Antibody variants against an anti-sigma-factor antagonist

The target is an anti-sigma-factor antagonist from Methanomicrobiaceae: MNIMEINRKKSEPAEIIMVKGRIDAQNSSILDENLKEAIKSGSGKIIINMNEVDYISSSGLRVMLSALKTVRLSGGDIKLSGLKPFVMDVFVVSGFNSIFDIHGSENEALSDFIK

The starting antibody Fv, numbered sequentially along each chain: VH: QVQLVQSGAEVKKPGSSVKVSCKASGYTFTSSYISWVRQAPGQGLEYLGIIAPYIGITNYNEKFKGRVTITADKSTSTAYMELSSLRSEDTAVYYCARHVLSPYGLLIVMDVWGQGTMVTVSS VL: DVVMTQSPLSLPVTLGQPASISCRSSQSLLYSKRPSYLYWFQQRPGQSPRRLIYKVSNRASGVPDRFSGSGSGTDFTLKISRVEAEDVGVYYCMQQLPLPYTFGQGTKLEIK

Backbone model:
């Protein structure tokens, strides 16, 4: 049983993808499918809320990077919010903290899309 | 005050290894990051790699992968850089530098530097 | 690796006059709508580098306002409005966007 949960909600002007649990090689395809679906539905402004993400693997990082590149080709962006310290350390050491636009909260990320 | 104090100068022979220490004080060691940068005499700056001391993960400049090892000892608030298979072109001053996260999640890069450690490689 | 190219490499300046240092990256540092991850460091003779400017144009704490940074994409500039004796040293630009972090070759500023 995979312990990752994904929920989606609309909060103008963005679509928010809320991820819970561990993002690993076994379940990263589920994240990939959800991101692709959000992009296909015309969402050019995506927030991934990671408040409840405890772990992320290299496969999870690659899925997120691929989605970011796709969205940015169409003039959109993916913002991240609520990275726990462990996950933030992974992002910093991998250099992904400068590639992704990371915010302390979902509301901060949403406000940044509005400006 | 925040300080990074490095170990003293070293003279090494080609083919040997060197391990430089970087002791942090004045802040919580595990709440930030340490990177290493070197400067050959009369030359510019070159990045070696970074460590997150809390969880011990690292990333190295590919140029030095296989020869450089960066570690941290949380109990002594000390980071280490070890360079193996030394060559004369490894003669340089080696610096450690701190990175911290701002409240907005931005990485404040290299805000504090150690005093540098001269490593001389000669036969 | 992103190559950072500085010019000039040697910059003799008369006290009180302006100075300008150019830094060019081999690829764009615009990864989003955010300011580029371009930094400037100063290394005075016999000292460790210190951070002057972060993210193109923001002065680090304690840096005089005669220092300013500008630029976007691939072209960046550090300016000193009125050079003082304490400004002697080597200035490096650095990019942080793709790893590894890479520095320019340095610009040696000296008083003529």
């Amino acid at each position: 049983m995979n312990i990752m949960e994904i929920n989606r909600k609309k909060s103008e002007p963005a679509e928010i993808i809320m991820v819970k649990g561990r993002i690993d090689a076994q379940n990263s395809s589920i994240l990939d499918e959800n991101l692709k679906e959000a992009i296909k539905s015309g969402s050019g402004k995506i927030i991934i809320n990671m408040n409840e993400v405890d772990y992320i693997s290299s496969s999870g990082l690659r899925v997120m990077l691929s989605a970011l590149k796709t969205v940015r080709l169409s003039g959109g962006d993916i913002k991240l919010s609520g990275l726990k310290p462990f996950v933030m350390d992974v992002f910093v050491v991998s250099g992904f903290n400068s590639i992704f636009d990371i915010h302390g909260s979902e509301n901060e990320a949403l406000s940044d899309f509005i400006k | 005050q925040v300080q990074l104090v490095q170990s003293g100068a070293e003279v090494k022979k080609p083919g040997s290894s060197v391990k430089v220490s970087c002791k942090a004080s004045g802040y919580t060691f595990t709440s930030s990051y340490i990177s290493w940068v070197r400067q050959a005499p009369g030359q510019g700056l070159e990045y070696l790699g970074i460590i997150a001391p809390y969880i011990g993960i690292t990333n190295y400049n590919e140029k030095f992968k296989g020869r450089v090892t960066i570690t941290a000892d949380k109990s002594t608030s000390t980071a280490y850089m070890e360079l193996s298979s030394l060559r004369s072109e490894d003669t340089a001053v080696y610096y450690c530098a701190r990175h911290v996260l701002s409240p907005y999640g931005l990485l404040i890069v290299m805000d504090v530097w150690g005093q540098g450690t001269m490593v001389t490689v000669s036969s | 690796d992103v190559v950072m190219t500085q010019s000039p490499l040697s910059l003799p300046v008369t006290l009180g006059q302006p100075a300008s240092i150019s830094c060019r990256s081999s690829q764009s540092l615009l990864y989003s709508k955010r300011p580029s991850y371009l930094y400037w460091f100063q290394q005075r003779p016999g000292q460790s580098p210190r951070r002057l400017i972060y993210k193109v144009s923001n002065r680090a704490s304690g840096v005089p306002d005669r220092f300013s940074g500008s630029g976007s994409g691939t072209d960046f500039t550090l300016k000193i409005s009125r050079v003082e004796a304490e400004d002697v040293g080597v200035y490096y630009c650095m990019q942080q966007l793709p790893l590894p972090y890479t520095f320019g070759q340095g610009t040696k500023l000296e008083i003529k």

All structures and binding outcomes here are computed predictions, and none comes from an experiment.

Q: What does heavy-chain G105Y, in CDR-H3, do to the starting design?

A: Predicted affinity rises, and this design becomes the baseline. Glycine has no lasting contact, whereas tyrosine lies against target M88 and G104, probably covering surface that glycine cannot reach. Light-chain Q96 also gains a hydrogen bond to target S98, and light-chain L97 meets target I99.

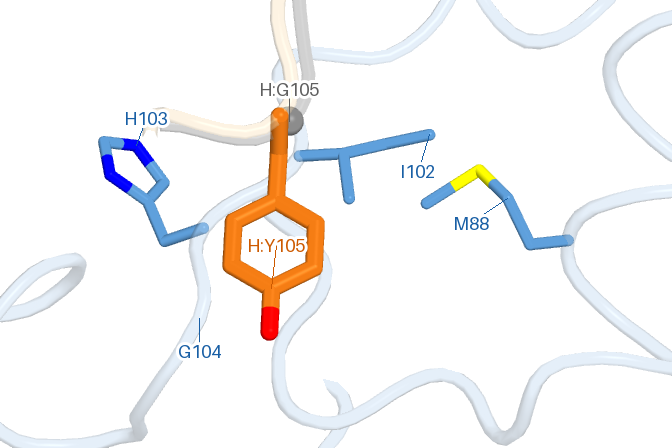
Heavy-chain G105Y, with the old residue gray, the new one orange and target M88, I102, H103 and G104 blue. Here and below, any dashes link polar atoms that lie close in one sampled model; the discussion ignores those that don't recur across predictions.

Q: How does light-chain Y37L, in CDR-L1, compare with the baseline?

A: Predicted affinity is about the same, and the baseline stays. Leucine rests on target S98 as tyrosine does. Elsewhere, light-chain K33 gains hydrogen bonds to the backbone of target G75 and G76, while light-chain L97 and L99 lose touch with target S98 and G95, respectively.

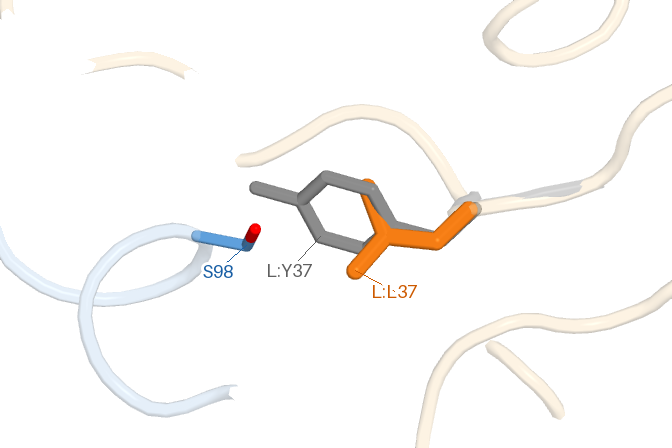
Light-chain Y37L beside target S98, with the old binder overlaid on the new pose.

Q: What follows from heavy-chain Y33N + light-chain L99I, in CDR-H1 and CDR-L3?

A: The design is predicted to bind far more weakly and is dropped. Heavy-chain Y33 hydrogen-bonds to target D89 and lies against D89 and V92. With the swaps, the antibody sits differently: asparagine bonds to the target's S94 backbone and touches F96, while light-chain residue 99 moves from target S94 and G95 to N97 and S98. Losing the ring may remove an anchor, but neither swap is tested alone.

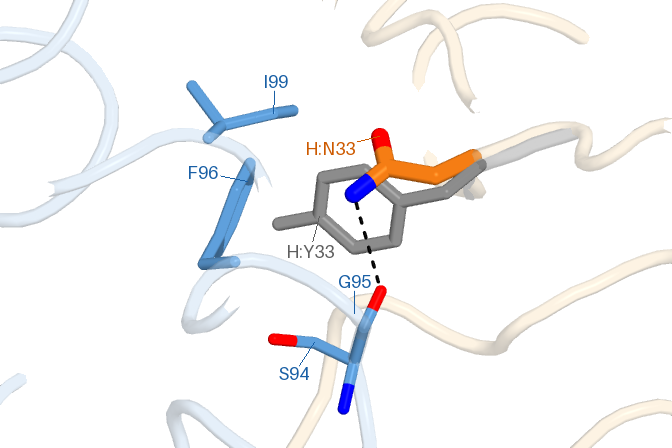
Heavy-chain Y33N near target S94, G95, F96 and I99, with the old binder overlaid on the new pose.

Q: What about heavy-chain Y54R, in CDR-H2?

A: This design is predicted to bind more tightly and becomes the baseline. Tyrosine only grazes target P85 and D89. Arginine presses against both, hydrogen-bonds to the P85 backbone and forms a salt bridge with D89. Pairing opposite charges probably explains the gain, which comes even though light-chain L99 loses contact with target G95.

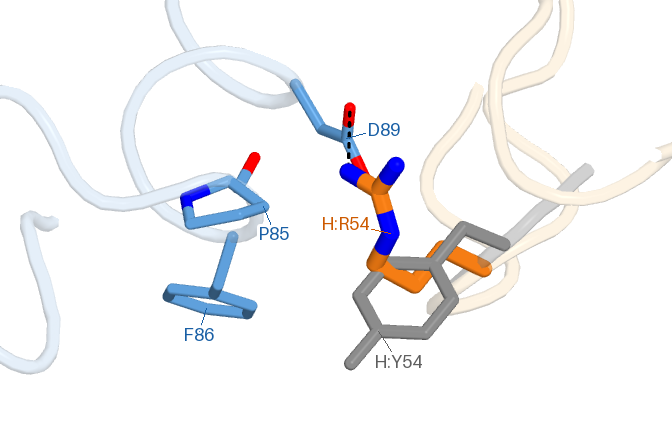
Heavy-chain Y54R beside target P85, F86 and D89.

Q: How does heavy-chain R54V fare at the same position?

A: Predicted affinity falls, so arginine stays. Short, uncharged valine loses the salt bridge and backbone hydrogen bond and merely brushes target D89. Together with the tyrosine result, this suggests that the position rewards a long, positive side chain.

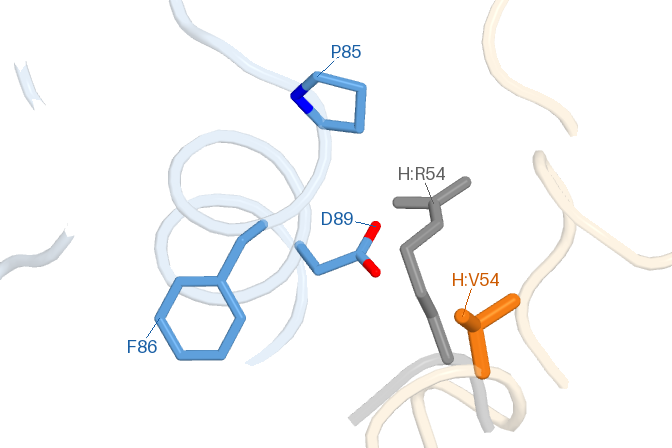
Heavy-chain R54V beside target P85, F86 and D89.

Q: What is the effect of heavy-chain L107T + light-chain Q96S, in CDR-H3 and CDR-L3?

A: The predicted effect is positive, and both swaps join the baseline. Threonine trades leucine's nonpolar contact with target V92 for a hydrogen bond to target N97, which also gains a backbone hydrogen bond with heavy-chain Y105. Serine gives up glutamine's bond to target S98 and makes no lasting contact. The polar pairing around N97 plausibly helps, though the swaps' contributions cannot be separated.

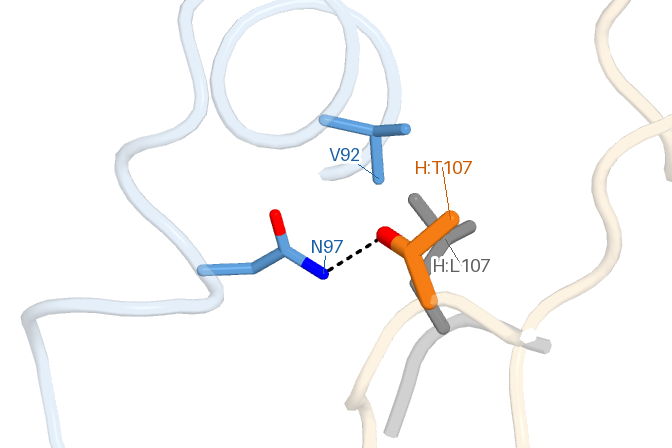
Heavy-chain L107T with target V92 and N97.

Q: What happens with heavy-chain Y33F + L106S, in CDR-H1 and CDR-H3?

A: Predicted affinity hardly moves, and neither swap is kept. Phenylalanine loses the hydrogen bond to target D89 but still covers D89 and V92, and adds V93. Heavy-chain residue 106 is peripheral: leucine skims target N97 and S98, and serine only N97.

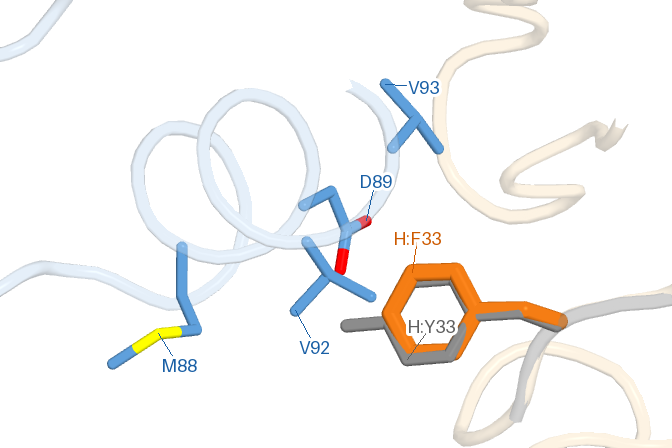
Heavy-chain Y33F among target M88, D89, V92 and V93.

Q: How does heavy-chain T107D + light-chain Y37F compare?

A: The pair is predicted to be harmful, so the baseline stands. Aspartate keeps the hydrogen bond to target N97 and adds one to S98. Phenylalanine still touches target S98 but loses the bond that tyrosine now makes to its backbone. Either that loss or the cost of partly burying a negative charge could be responsible.

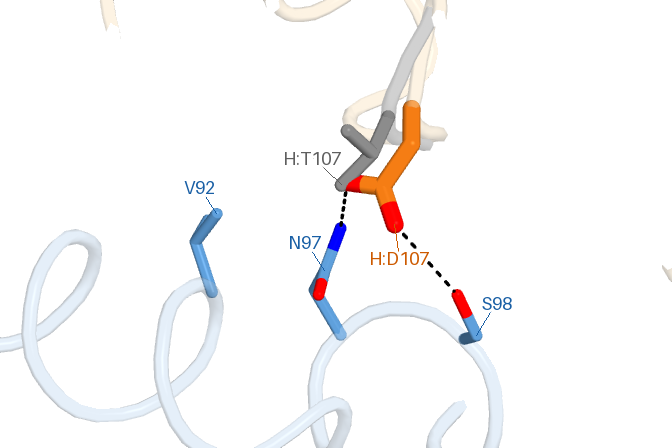
Heavy-chain T107D with target V92, N97 and S98.

Q: What does heavy-chain Y33F do alone?

A: It is predicted to be harmless, with no gain to carry forward. Again the hydrogen bond to target D89 disappears while the ring lies across D89, V92 and V93. The ring therefore seems to matter more than its hydroxyl.

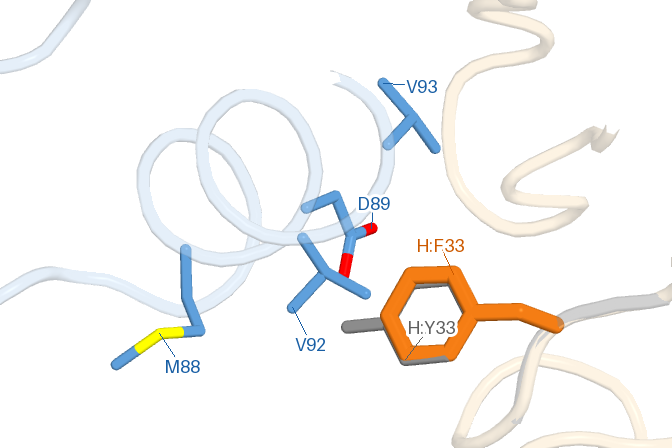
Heavy-chain Y33F near target M88, D89, V92 and V93.

Q: What comes of light-chain S32G, in CDR-L1?

A: The predicted effect is neutral, and serine stays. Glycine gives up serine's contact with target R72 without replacing it, suggesting that this contact contributes little.

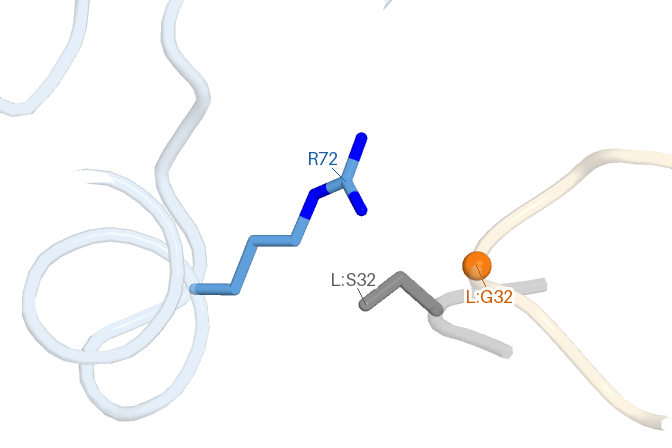
Light-chain S32G beside target R72.

Q: And light-chain L99F, in CDR-L3?

A: Predicted affinity stays roughly level, and leucine is retained. Leucine sits against target S94, whereas phenylalanine only grazes target V93. The larger side chain apparently finds no useful pocket.

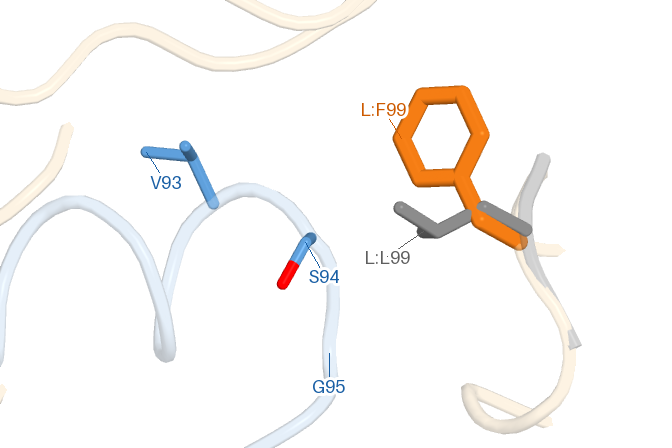
Light-chain L99F near target V93, S94 and G95.

Q: What does light-chain Y37F do by itself?

A: The design is predicted to bind about as tightly as the baseline, which stays. The ring remains on target S98, and the lost backbone hydrogen bond appears dispensable. This points to heavy-chain T107D, alone or in combination, as the liability in the earlier pair.

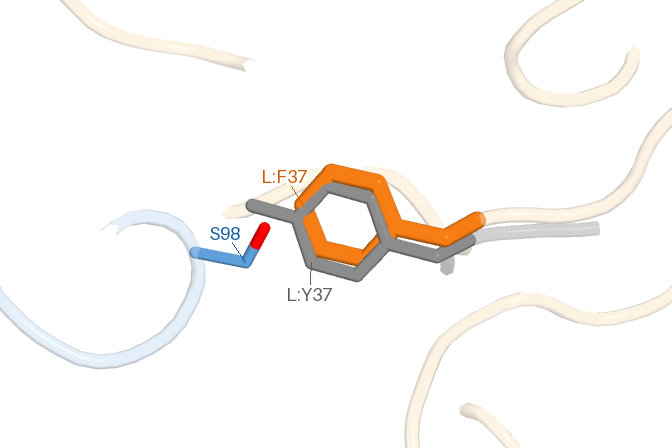
Light-chain Y37F beside target S98.

Q: What results from heavy-chain A52H + L101M, in CDR-H2 and CDR-H3?

A: Predicted affinity falls sharply, and the design is dropped. In the baseline, alanine fits against target D89, and leucine against target M88 and V92. The variant cannot be placed reliably on the target, so no new contacts explain the fall. Histidine may crowd the alanine's space, though methionine could also contribute.

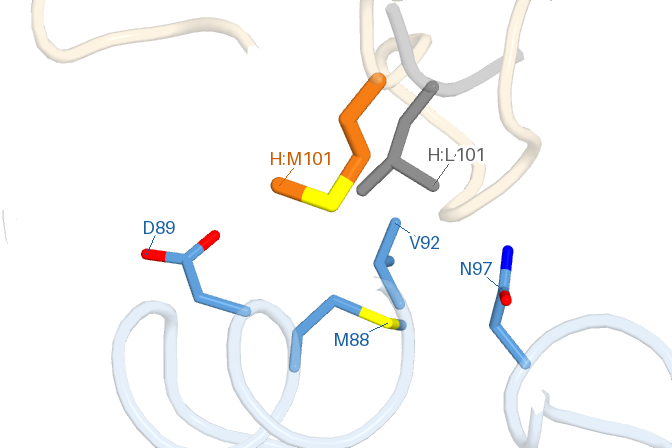
Heavy-chain L101M with target M88, D89, V92 and N97.

Q: How does heavy-chain A52Y + L106I fare?

A: The predicted effect is strongly negative, and the baseline stands. Tyrosine replaces the alanine against target D89, and isoleucine a leucine that skims target N97 and S98. Again no reliable binding arrangement emerges. Since position 106 tolerates serine in an earlier pair, bulk at position 52 is the likelier cause, although no design isolates it.

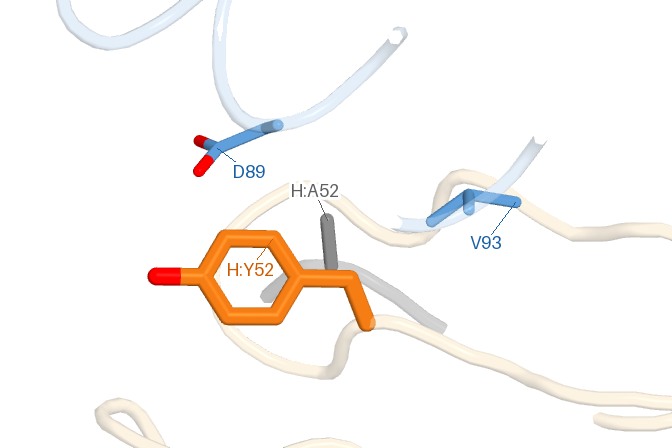
Heavy-chain A52Y near target D89 and V93.

Q: What about heavy-chain N59V + light-chain Y31L, in CDR-H2 and CDR-L1?

A: Predicted binding is little changed, and neither swap is kept. Valine still touches target V93 but cannot make asparagine's hydrogen bond to its backbone. Leucine loses tyrosine's contact with target I99, while light-chain K33 picks up target D77. The losses may be minor or offset.

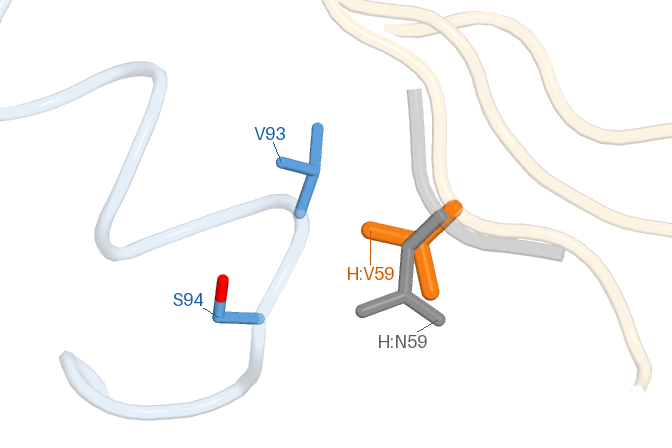
Heavy-chain N59V beside target V93 and S94.

Q: What is the effect of light-chain Y31F?

A: It is predicted to be harmless but no better, so tyrosine stays. Either ring rests on target I99, suggesting that the hydroxyl adds little.

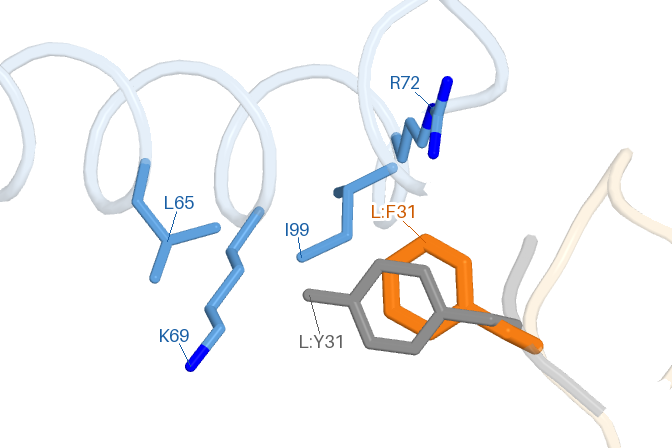
Light-chain Y31F with target L65, K69, R72 and I99.

The best design carries heavy-chain Y54R + G105Y + L107T and light-chain Q96S, and is predicted to bind far more tightly than the start: VH: QVQLVQSGAEVKKPGSSVKVSCKASGYTFTSSYISWVRQAPGQGLEYLGIIAPRIGITNYNEKFKGRVTITADKSTSTAYMELSSLRSEDTAVYYCARHVLSPYYLTIVMDVWGQGTMVTVSS VL: DVVMTQSPLSLPVTLGQPASISCRSSQSLLYSKRPSYLYWFQQRPGQSPRRLIYKVSNRASGVPDRFSGSGSGTDFTLKISRVEAEDVGVYYCMQSLPLPYTFGQGTKLEIK

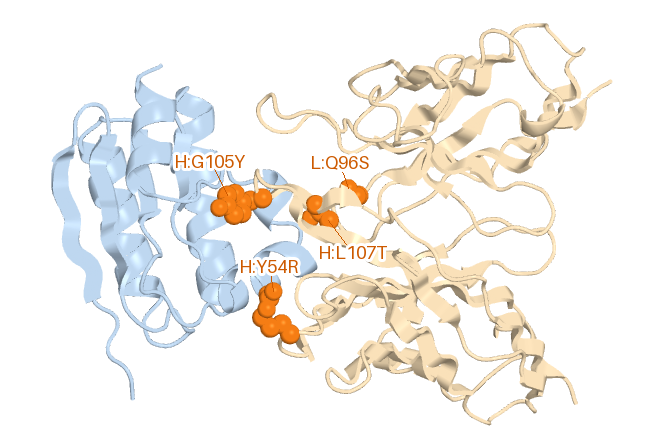
The whole final complex, with the target pale blue, the binder pale orange and side chains that differ from the start as orange spheres.

The predictions favor a binder whose heavy chain covers the target's helical stretch from P85 to V93. The clearest preferences are a long, positive side chain at heavy-chain 54, pairing with target D89, and an aromatic one at heavy-chain 105, lying on target M88 and I102 to G104. Less directly, they favor a ring at heavy-chain 33, a small residue at 52 and a neutral hydrogen-bonding residue at 107, facing target N97. Heavy-chain I50, I55, I57 and L101 supply nonpolar contacts along the helix, though none is varied alone.

Light-chain positions 31, 32, 37 and 99 each tolerate at least one swap with little predicted change, and several hydrogen bonds appear expendable. The predictions disfavor valine at heavy-chain 54 and, on the evidence of paired swaps, bulk at heavy-chain 52, loss of the ring at 33 and a negative charge at 107.